Client: The target is a macro domain-containing protein from Bacillota, and the sequence may be only one domain of it.
Target sequence: MDIRFVKGNIFELQSDAILYFIENSLLEENSKKLVEKAGERILEPLTKISGIEKGECKIIPAFNLISDYVILANLPENLKDYNKNIFKNLIYNVFCEMKKFEIHSLNIDYSFLTEKYSSEFVNLINEVIDEKSLRISDFLVFMCKS
Starting binder, a 66-residue minibinder: MTYQEMIDLFEEHLDDRVEAAKRIMDENDLEAWEAWQIFVEAVSENPGRRPRREPRNYRDFLAELQ

Modelled complex:
């Protein structure tokens, strides 16, 4: 697995998928920026998703984005105690979706996650990679600094 | 049809997927992206048996249905 830190936002960097963070419901406010960037056709799959629990992710088409997919993810509020395991499980679920859909590149909003969790989240991602034997995986992860 | 029956239909038609996809969509009132997810599941369950001219992504799959 190759992890690269790049300048730019997740919507503008060419990749196979973007990781987009949502809260417990897919209310229009929570998905407003995504709809603006991807176009209104993305509402079709968004309205069929009743909700995403913390630690879960769902993959949908990216429509008008330059990426092919959006992986929706519901983050734990913090990385304390059990929430570290929730975050690690979420990251593993994202990598599992990438394998299933043959996604080889992913944009992650590094600036957002650093503000929410500090840079500690990078250590947790590396723990998942080691624990699940993913170092040899053909994945390119872009940590996007906006 | 059931979700497993839809997977089975794609597994029987990995090289002839357009007709299977259209049947799945019509009989179950599903959209093209839902058929794509079922196709991906069917392919993932058969790692030693790749479809000929496999669509690389959803956009390529959708174009085949046009």
């Amino acid at each position: 697995m190759d992890i690269r830190f790049v300048k730019g936002n997740i919507f503008e960097l060419q990749s196979d998928a973007i990781l987009y963070f949502i809260e417990n419901s897919l209310l229009e406010e929570n998905s407003k920026k995504l709809v603006e960037k991807a176009g209104e056709r993305i509402l079709e799959p968004l309205t069929k998703i009743s909700g995403i629990e913390k630690g879960e992710c769902k993959i949908i088409p990216a429509f008008n984005l330059i990426s092919d997919y959006v992986i929706l993810a519901n983050l734990p509020e913090n990385l304390k105690d059990y929430n570290k395991n929730i975050f690690k499980n979420l990251i593993y679920n994202v990598f599992c979706e990438m394998k299933k859909f043959e996604i080889h590149s992913l944009n992650i909003d590094y600036s957002f996650l650093t503000e929410k969790y500090s840079s500690e989240f990078v250590n947790l991602i590396n723990e998942v990679i080691d624990e699940k034997s993913l170092r040899i995986s053909d994945f390119l992860v872009f940590m996007c600094k906006s | 049809m059931t979700y497993q029956e839809m997977i089975d239909l794609f597994e029987e038609h990995l090289d002839d997927r357009v007709e299977a996809a259209k049947r799945i969509m019509d009989e179950n009132d599903l959209e093209a992206w839902e058929a794509w997810q079922i196709f991906v599941e069917a392919v993932s369950e058969n790692p030693g048996r790749r479809p000929r001219r496999e669509p690389r992504n959803y956009r390529d799959f959708l174009a085949e249905l046009q």
Every structure and every binding outcome we discuss is computed from predicted models; nothing here has been measured.

Client: The first candidate is V40I+E54D. On the binder, V40 sits in helix 3 against the target's K100 and F101, and E54 sits in a loop near the target's E102, two negative charges side by side. Does binding rise after V40I+E54D?

Consultant: No, it is predicted to stay flat, so the starting design remains the running best. I40 still touches F101 but not K100, while D54 ends up near the target's D68, again like beside like. The pose shifts: binder W36 gains contact with P61 and Y69 but loses its hydrogen bond to Y69, and binder N57 loses its hydrogen bond to D68. Gains and losses probably cancel, and the charge clash has only moved.

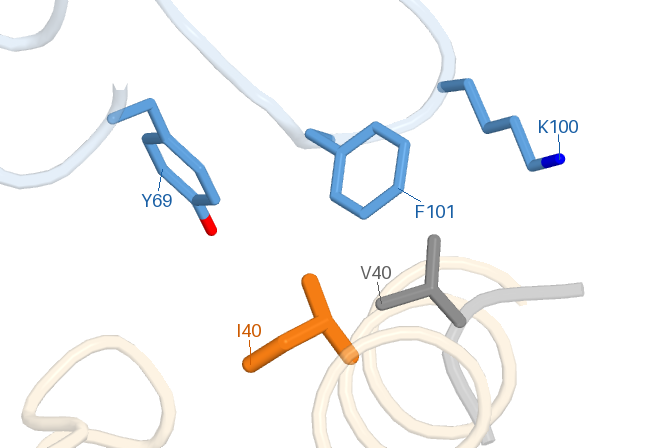
Close-up of V40I, with the old side chain in gray, the new one in orange and the target's Y69, K100 and F101 in blue. Only one of the repeated predictions is pictured each time, with dashes for its possible hydrogen bonds; the description keeps to bonds found in a majority of the models.

Client: Next is V40Q alone. The valine being replaced is the same one, lying against the target's K100 and F101. If you tried V40Q in the binder, what outcome for binding would you anticipate?

Consultant: A decline, by prediction, so the swap is dropped. The model finds no dependable placement for the variant, so there are no new contacts to read. A likely reason is polarity: glutamine puts an amide where a small greasy side chain had met the ring of F101.

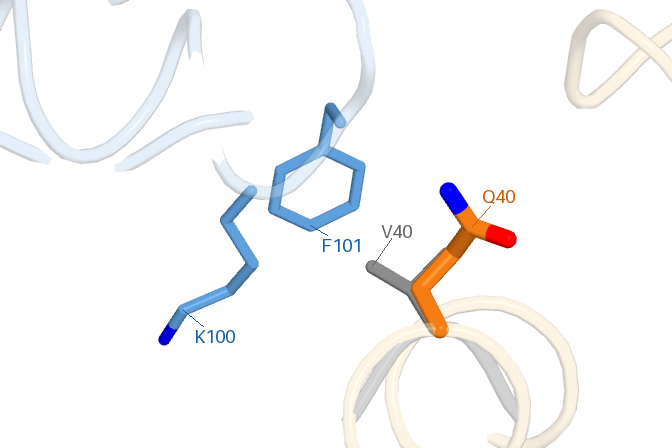
Close-up of V40Q, the variant laid onto the earlier design's pose, with the target's K100 and F101.

Client: Now Q37Y, also in helix 3. Q37 makes only slight contact with the target's I59 and F101. Is complex formation with the target favoured or disfavoured by Q37Y?

Consultant: Neither; predicted formation is essentially unaffected, and the running best stays as it was. Y37 does rest more fully against I59 and F101, as a larger aromatic side chain can. Nearby, binder W33 gains a hydrogen bond to the target's E44, but binder E34 now sits close to that same E44, negative near negative. That repulsion may offset the added contact.

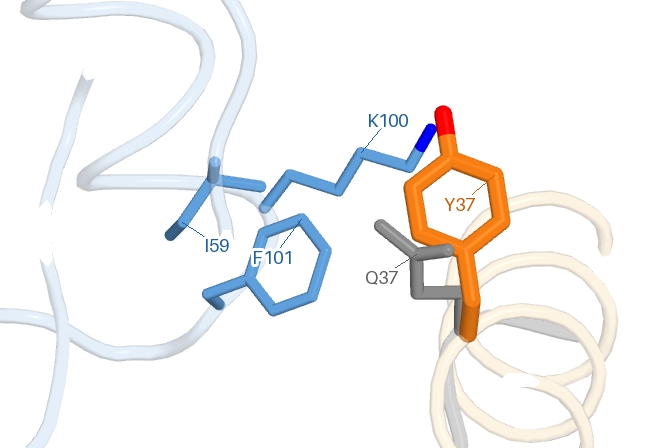
Close-up of Q37Y, with the target's I59, K100 and F101.

Client: The next candidate is E31Q+V40T. E31 is in the loop before helix 3, with its negative charge near the target's E44. V40 lies against K100 and F101. Does the E31Q+V40T variant bind the target more tightly than the running best does?

Consultant: Yes, far more tightly in the prediction, and both swaps are carried forward. Q31 now contacts E44 and K48, and T40 keeps F101 but not K100. The pose shifts too: the backbone of binder D29 hydrogen-bonds to K48, W33 reaches I49 and W36 contacts Y69, while N57 loses its contacts with D68 and Y69. Removing a negative charge beside E44 plausibly helps, but the swaps come together, so neither can be given the credit.

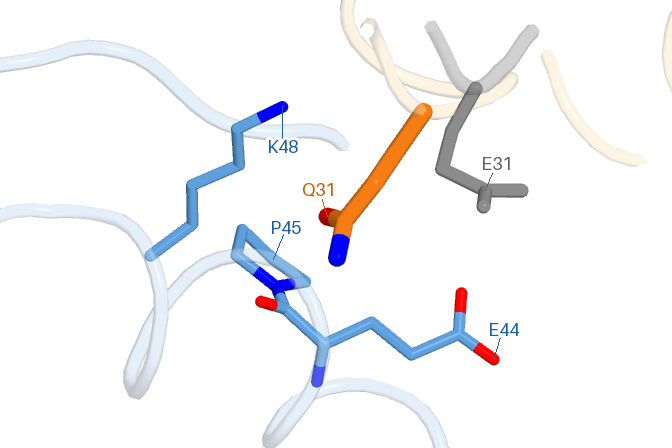
Close-up of E31Q, with the target's E44, P45 and K48.

Client: From that new running best, take R59F. R59 is in helix 4, and its side chain hydrogen-bonds to the backbone of the target's F63. Would one anticipate the R59F variant to bind the target less well than the running best?

Consultant: Yes, much weaker binding is predicted, and R59 stays. The model gives no trustworthy pose for the variant, so what F59 would touch is unknown. Phenylalanine's side chain cannot hydrogen-bond, so losing the link to F63 is the likeliest cost.

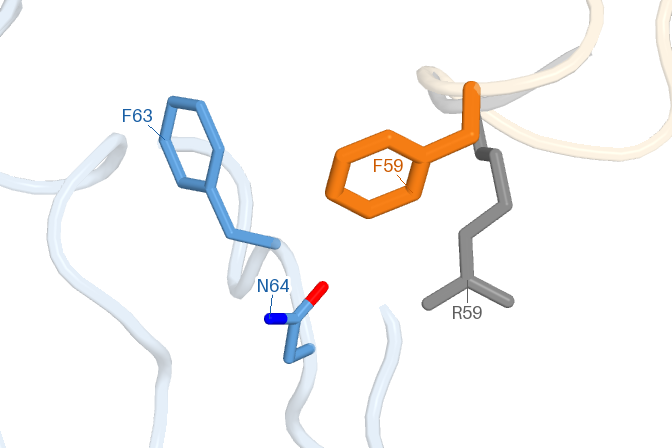
Close-up of R59F, the variant laid onto the earlier design's pose, with the target's F63 and N64.

Client: Next, R50K+L62F. R50 is a loop residue in a salt bridge with the target's E102, and L62, in helix 4, only grazes the target's R41. Does binding rise after R50K+L62F?

Consultant: No, it is predicted to fall a long way, so neither swap is kept. K50 keeps the positive charge but hardly meets E102, while F62 now lies against R41. Elsewhere, W36 loses Y69, Q37 loses I59, and the S44 side chain loses its hydrogen bond to the backbone of K100. The weakened charge pair may contribute, though the two swaps can't be separated.

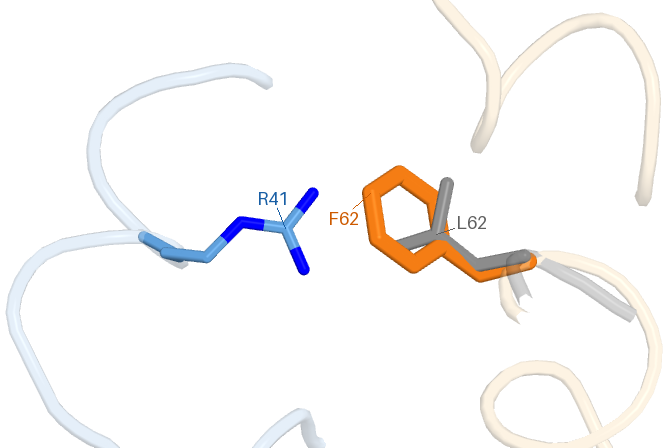
Close-up of L62F, with the target's R41.

Client: Then T40V+E54Y. T40 touches the target's F101, and E54 has no steady contact with the target. If you tried T40V+E54Y in the binder, what outcome for binding would you anticipate?

Consultant: A steep decline, by prediction; the running best is unchanged. Locally the contacts look richer: V40 meets K100 and F101, Y54 hydrogen-bonds to E102, and binder R56 forms a salt bridge with E102. But W33 loses I49, Q37 loses I59, and S44 loses its hydrogen bond to the backbone of K100. Those losses may outweigh the gains, and nothing here says which swap is at fault.

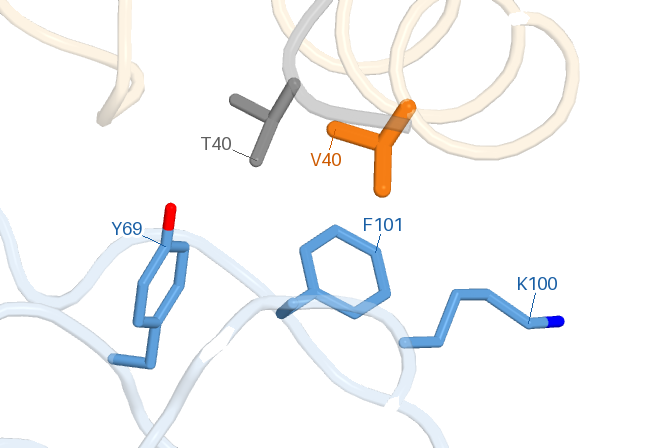
Close-up of T40V, with the target's Y69, K100 and F101.

Client: Now Q37S+R59H. In the running best, the Q37 side chain hydrogen-bonds to the backbone of I59 and lies against I59 and F101. R59 hydrogen-bonds to the backbone of F63. Is complex formation with the target favoured or disfavoured by Q37S+R59H?

Consultant: Strongly disfavoured, in the prediction, and both original residues stay. No reliable pose comes out for the variant, so its contacts can't be described. Serine is much shorter than glutamine and probably can't cover I59 and F101 as well, but the histidine could be equally to blame.

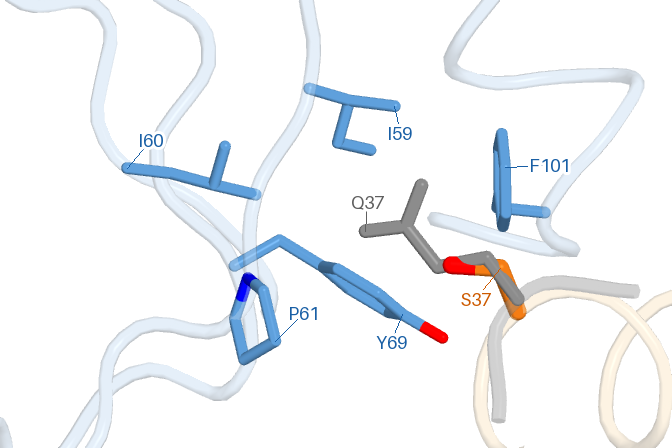
Close-up of Q37S, with the target's I59, I60, P61, Y69 and F101.

Client: Next is Q31E+R50P. Q31 contacts the target's E44 and K48, and R50 holds its salt bridge with E102. Does the Q31E+R50P variant bind the target more tightly than the running best does?

Consultant: No, far less tightly, by prediction, and the pair is discarded. Again the model commits to no pose. Both swaps are unfavourable on charge: glutamate brings a negative side chain back towards E44, and proline can't pair with E102. How much each one costs is unknown.

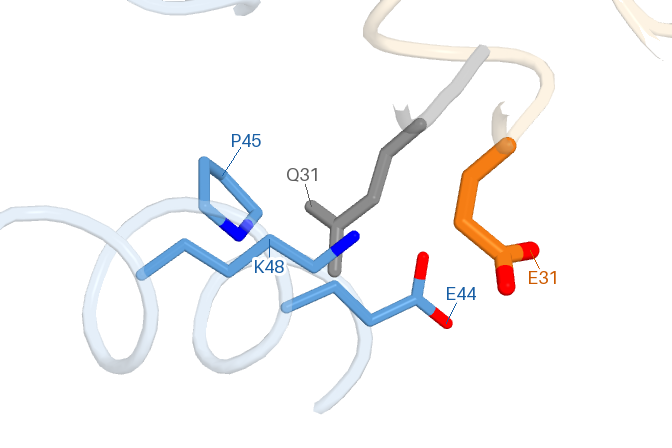
Close-up of Q31E, with the target's E44, P45 and K48.

Client: The next candidate is W33F+R59K. W33, in helix 3, lies against the target's P45, I49, I60 and P61. R59 hydrogen-bonds to the backbone of F63. Would one anticipate the W33F+R59K variant to bind the target less well than the running best?

Consultant: Yes, weaker binding is predicted, so W33 and R59 remain. The binder settles in a different place, with F33 against the target's I3, I129 and R135, and K59 without a lasting contact. Phenylalanine is smaller than tryptophan and may not hold the original site, though the lysine swap could also matter.

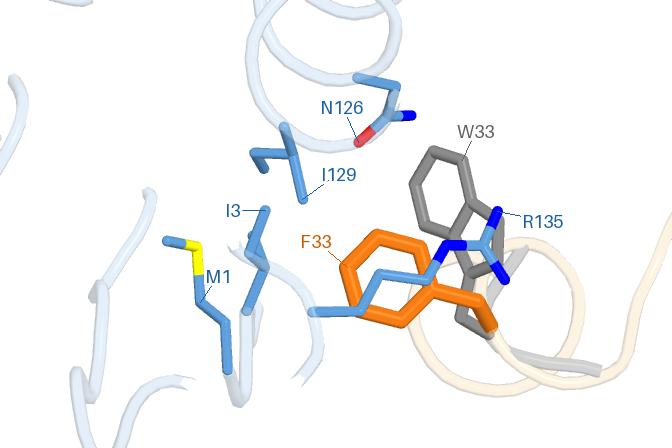
Close-up of W33F, the old binder laid onto the new pose, with the target's M1, I3, N126, I129 and R135.

Client: Now two helix 2 residues, R17G+I24F. Neither R17 nor I24 has a steady contact with the target. Does binding rise after R17G+I24F?

Consultant: No, the prediction is a large fall, and the running best stands. The variant has no dependable pose, and contacts can't explain the result, since neither residue was touching the target. The harm may lie inside the binder: glycine tends to loosen a helix, and phenylalanine is bulkier than isoleucine.

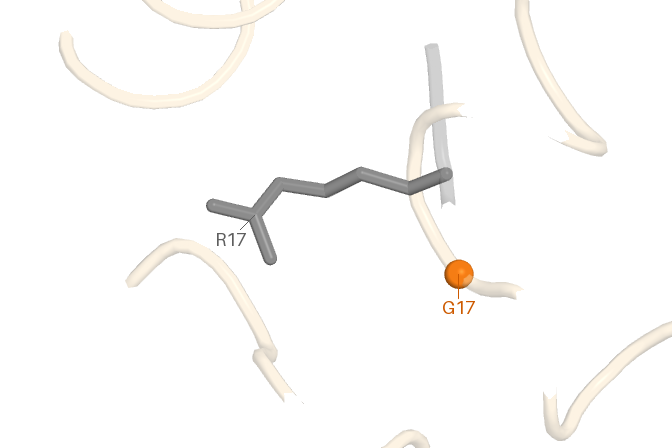
Close-up of R17G, where no target residue is close enough to be drawn.

Client: Next, Q37L+R59F. Q37 hydrogen-bonds to the backbone of I59 and covers I59 and F101, and R59 hydrogen-bonds to the backbone of F63. If you tried Q37L+R59F in the binder, what outcome for binding would you anticipate?

Consultant: An improvement, by prediction, and both swaps are carried forward. L37 lies against I59, Y69 and F101, F59 meets R41, F63 and N64, and W33 adds contact with E44. W36 loses its contacts with Y69, including a hydrogen bond. Greasy contact probably makes up for the lost hydrogen bonds. R59F alone is predicted to be far worse in the previous running best, so F59 seems to depend on its partner swap.

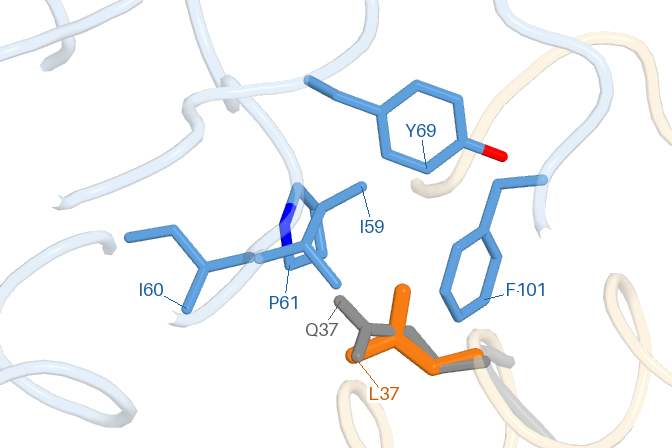
Close-up of Q37L, with the target's I59, I60, P61, Y69 and F101.

Client: From this running best, take F61L. F61 is in helix 4 and has no steady contact with the target. Is complex formation with the target favoured or disfavoured by F61L?

Consultant: Strongly disfavoured, as predicted, so F61 stays. L61 doesn't touch the target either, yet Q31 loses E44 and F59 loses R41. Those two losses hardly seem enough to explain so large a drop. Perhaps the smaller, non-aromatic side chain supports the binder's own fold less well.

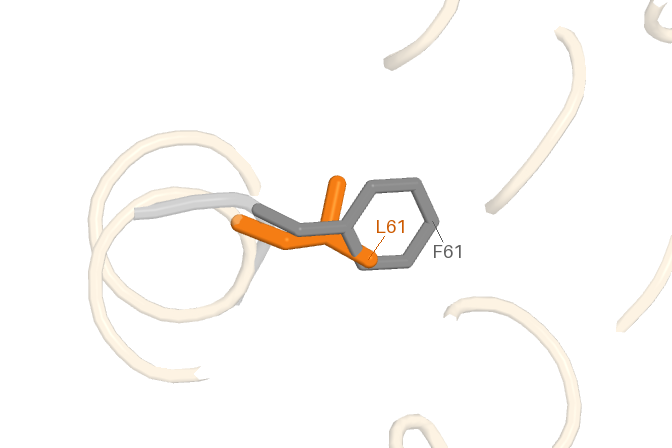
Close-up of F61L, where no target residue is close enough to be drawn.

Client: Then Q31L+E34D. Q31 contacts the target's E44 and K48, and E34, in helix 3, lies against K48 and forms a salt bridge with it. Does the Q31L+E34D variant bind the target more tightly than the running best does?

Consultant: No, far less tightly, in the prediction, and both swaps are rejected. There is no reliable pose to inspect. Leucine is a poor match for two charged neighbours, and aspartate, though still negative, is shorter and may not reach K48. Either could be responsible.

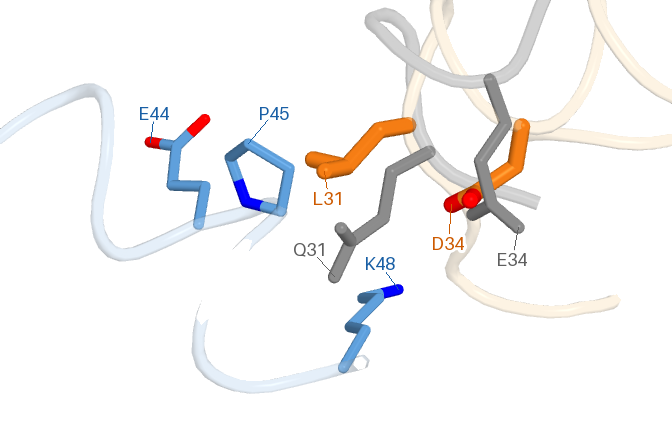
Close-up of Q31L+E34D, with the target's E44, P45 and K48.

Client: Next is T40I+Y58L. T40 only skims the target's Y69 and F101, while Y58, in helix 4, rests on P61 and F63. Would one anticipate the T40I+Y58L variant to bind the target less well than the running best?

Consultant: Yes, weaker binding is predicted, and the running best is kept. I40 makes fuller contact with F101, L58 still covers P61 and F63, and L37 adds P61. Against that, Q31 and W33 both lose E44, and F59 loses R41. Losing the aromatic ring at 58 may hurt, but the swaps aren't tested apart.

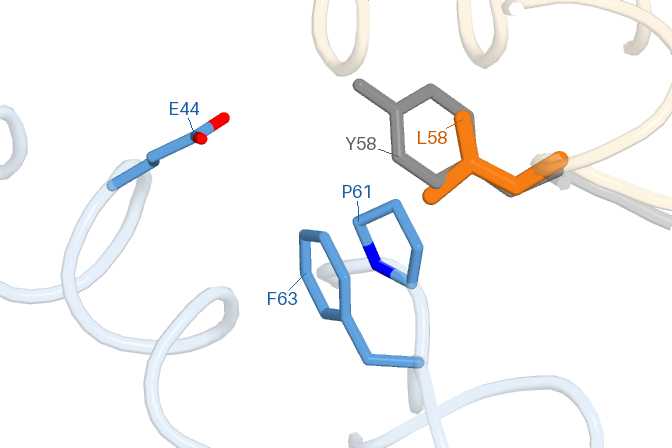
Close-up of Y58L, with the target's E44, P61 and F63.

Client: Now T40V by itself. T40 again only skims Y69 and F101. Does binding rise after T40V?

Consultant: Yes, it is predicted to rise, and V40 is carried forward, restoring the starting design's residue. V40 sits firmly against F101, while F59 loses R41. Valine has a methyl group where threonine has a hydroxyl, which probably suits the ring of F101 better. Since this is a single swap, the predicted gain belongs to it, at least alongside L37 and F59.

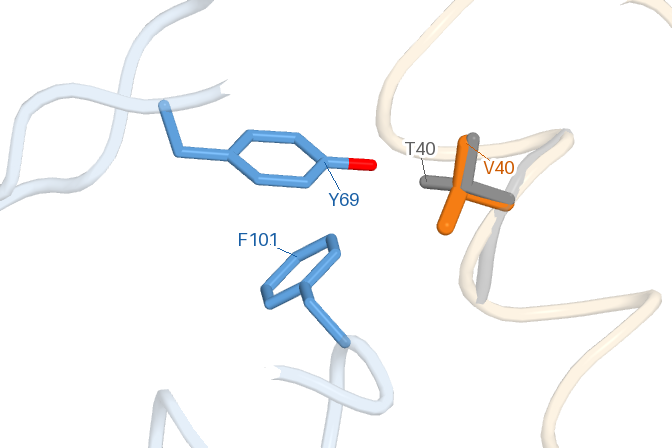
Close-up of T40V, with the target's Y69 and F101.

Client: Next, W33Y+L37Y. W33 covers E44, P45, K48, I49, I60 and P61 on the target, and L37 covers I59, Y69 and F101. If you tried W33Y+L37Y in the binder, what outcome for binding would you anticipate?

Consultant: A steep decline, by prediction, so both residues stay. The model offers no dependable pose. Tyrosine is smaller than tryptophan and more polar than leucine, so both greasy contacts may suffer, in proportions that can't be told.

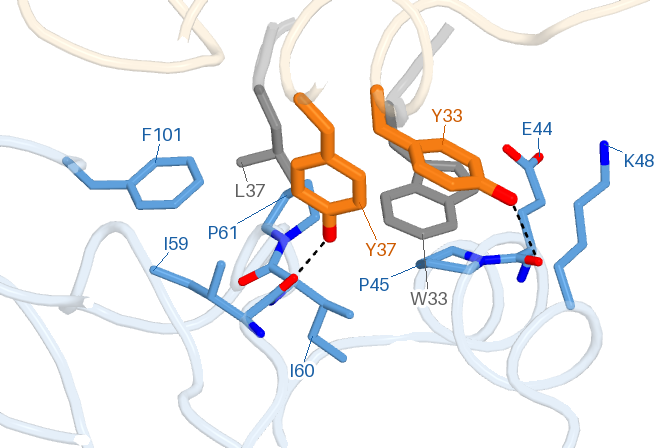
Close-up of W33Y+L37Y, with the target's E44, P45, K48, I59, I60, P61 and F101.

Client: Which design is the overall best, then?

Consultant: The one carrying V40. It differs from the starting design by E31Q+Q37L+R59F and is predicted to bind far better.
Final binder: MTYQEMIDLFEEHLDDRVEAAKRIMDENDLQAWEAWLIFVEAVSENPGRRPRREPRNYFDFLAELQ

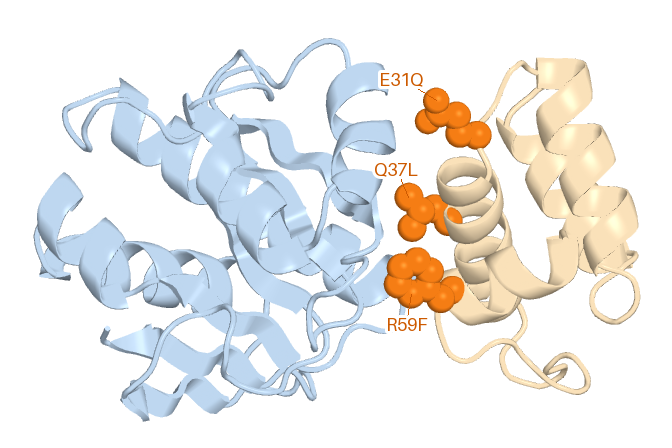
The whole final complex, with the target in pale blue, the binder in pale orange and the side chains that differ from the start as orange spheres.

Client: What does this target want from a binder?

Consultant: The predictions favor a greasy helix 3 with charges placed around it. W33 is the broadest contact, spanning E44 to I49 and reaching I60 and P61; both smaller aromatics tried there come with predicted losses, though always beside another swap. Position 37 faces I59, Y69 and F101 and does well with leucine, while tyrosine alone changes little in the starting design. Position 40 meets F101 and favors small and greasy: valine beats threonine in the final setting, and glutamine alone does worse than valine in the starting one.

Around that core, charges should be opposite. E34 pairs with K48, E41 lies near K100, and R50 pairs with E102; the swaps tried at 34 and 50 all accompany large predicted losses, but never alone. At 31, beside both E44 and K48, neutral, polar glutamine looks the safest choice, while glutamate risks repulsion from E44.

In helix 4, Y58 covers P61 and F63. F59 also meets F63, but it is favored only together with L37; without it, arginine is the better residue.

So avoid like charges near E44, polar side chains against F101 and trimming W33. Also leave F61 alone: it never touches the target, yet changing it is predicted to cost a great deal.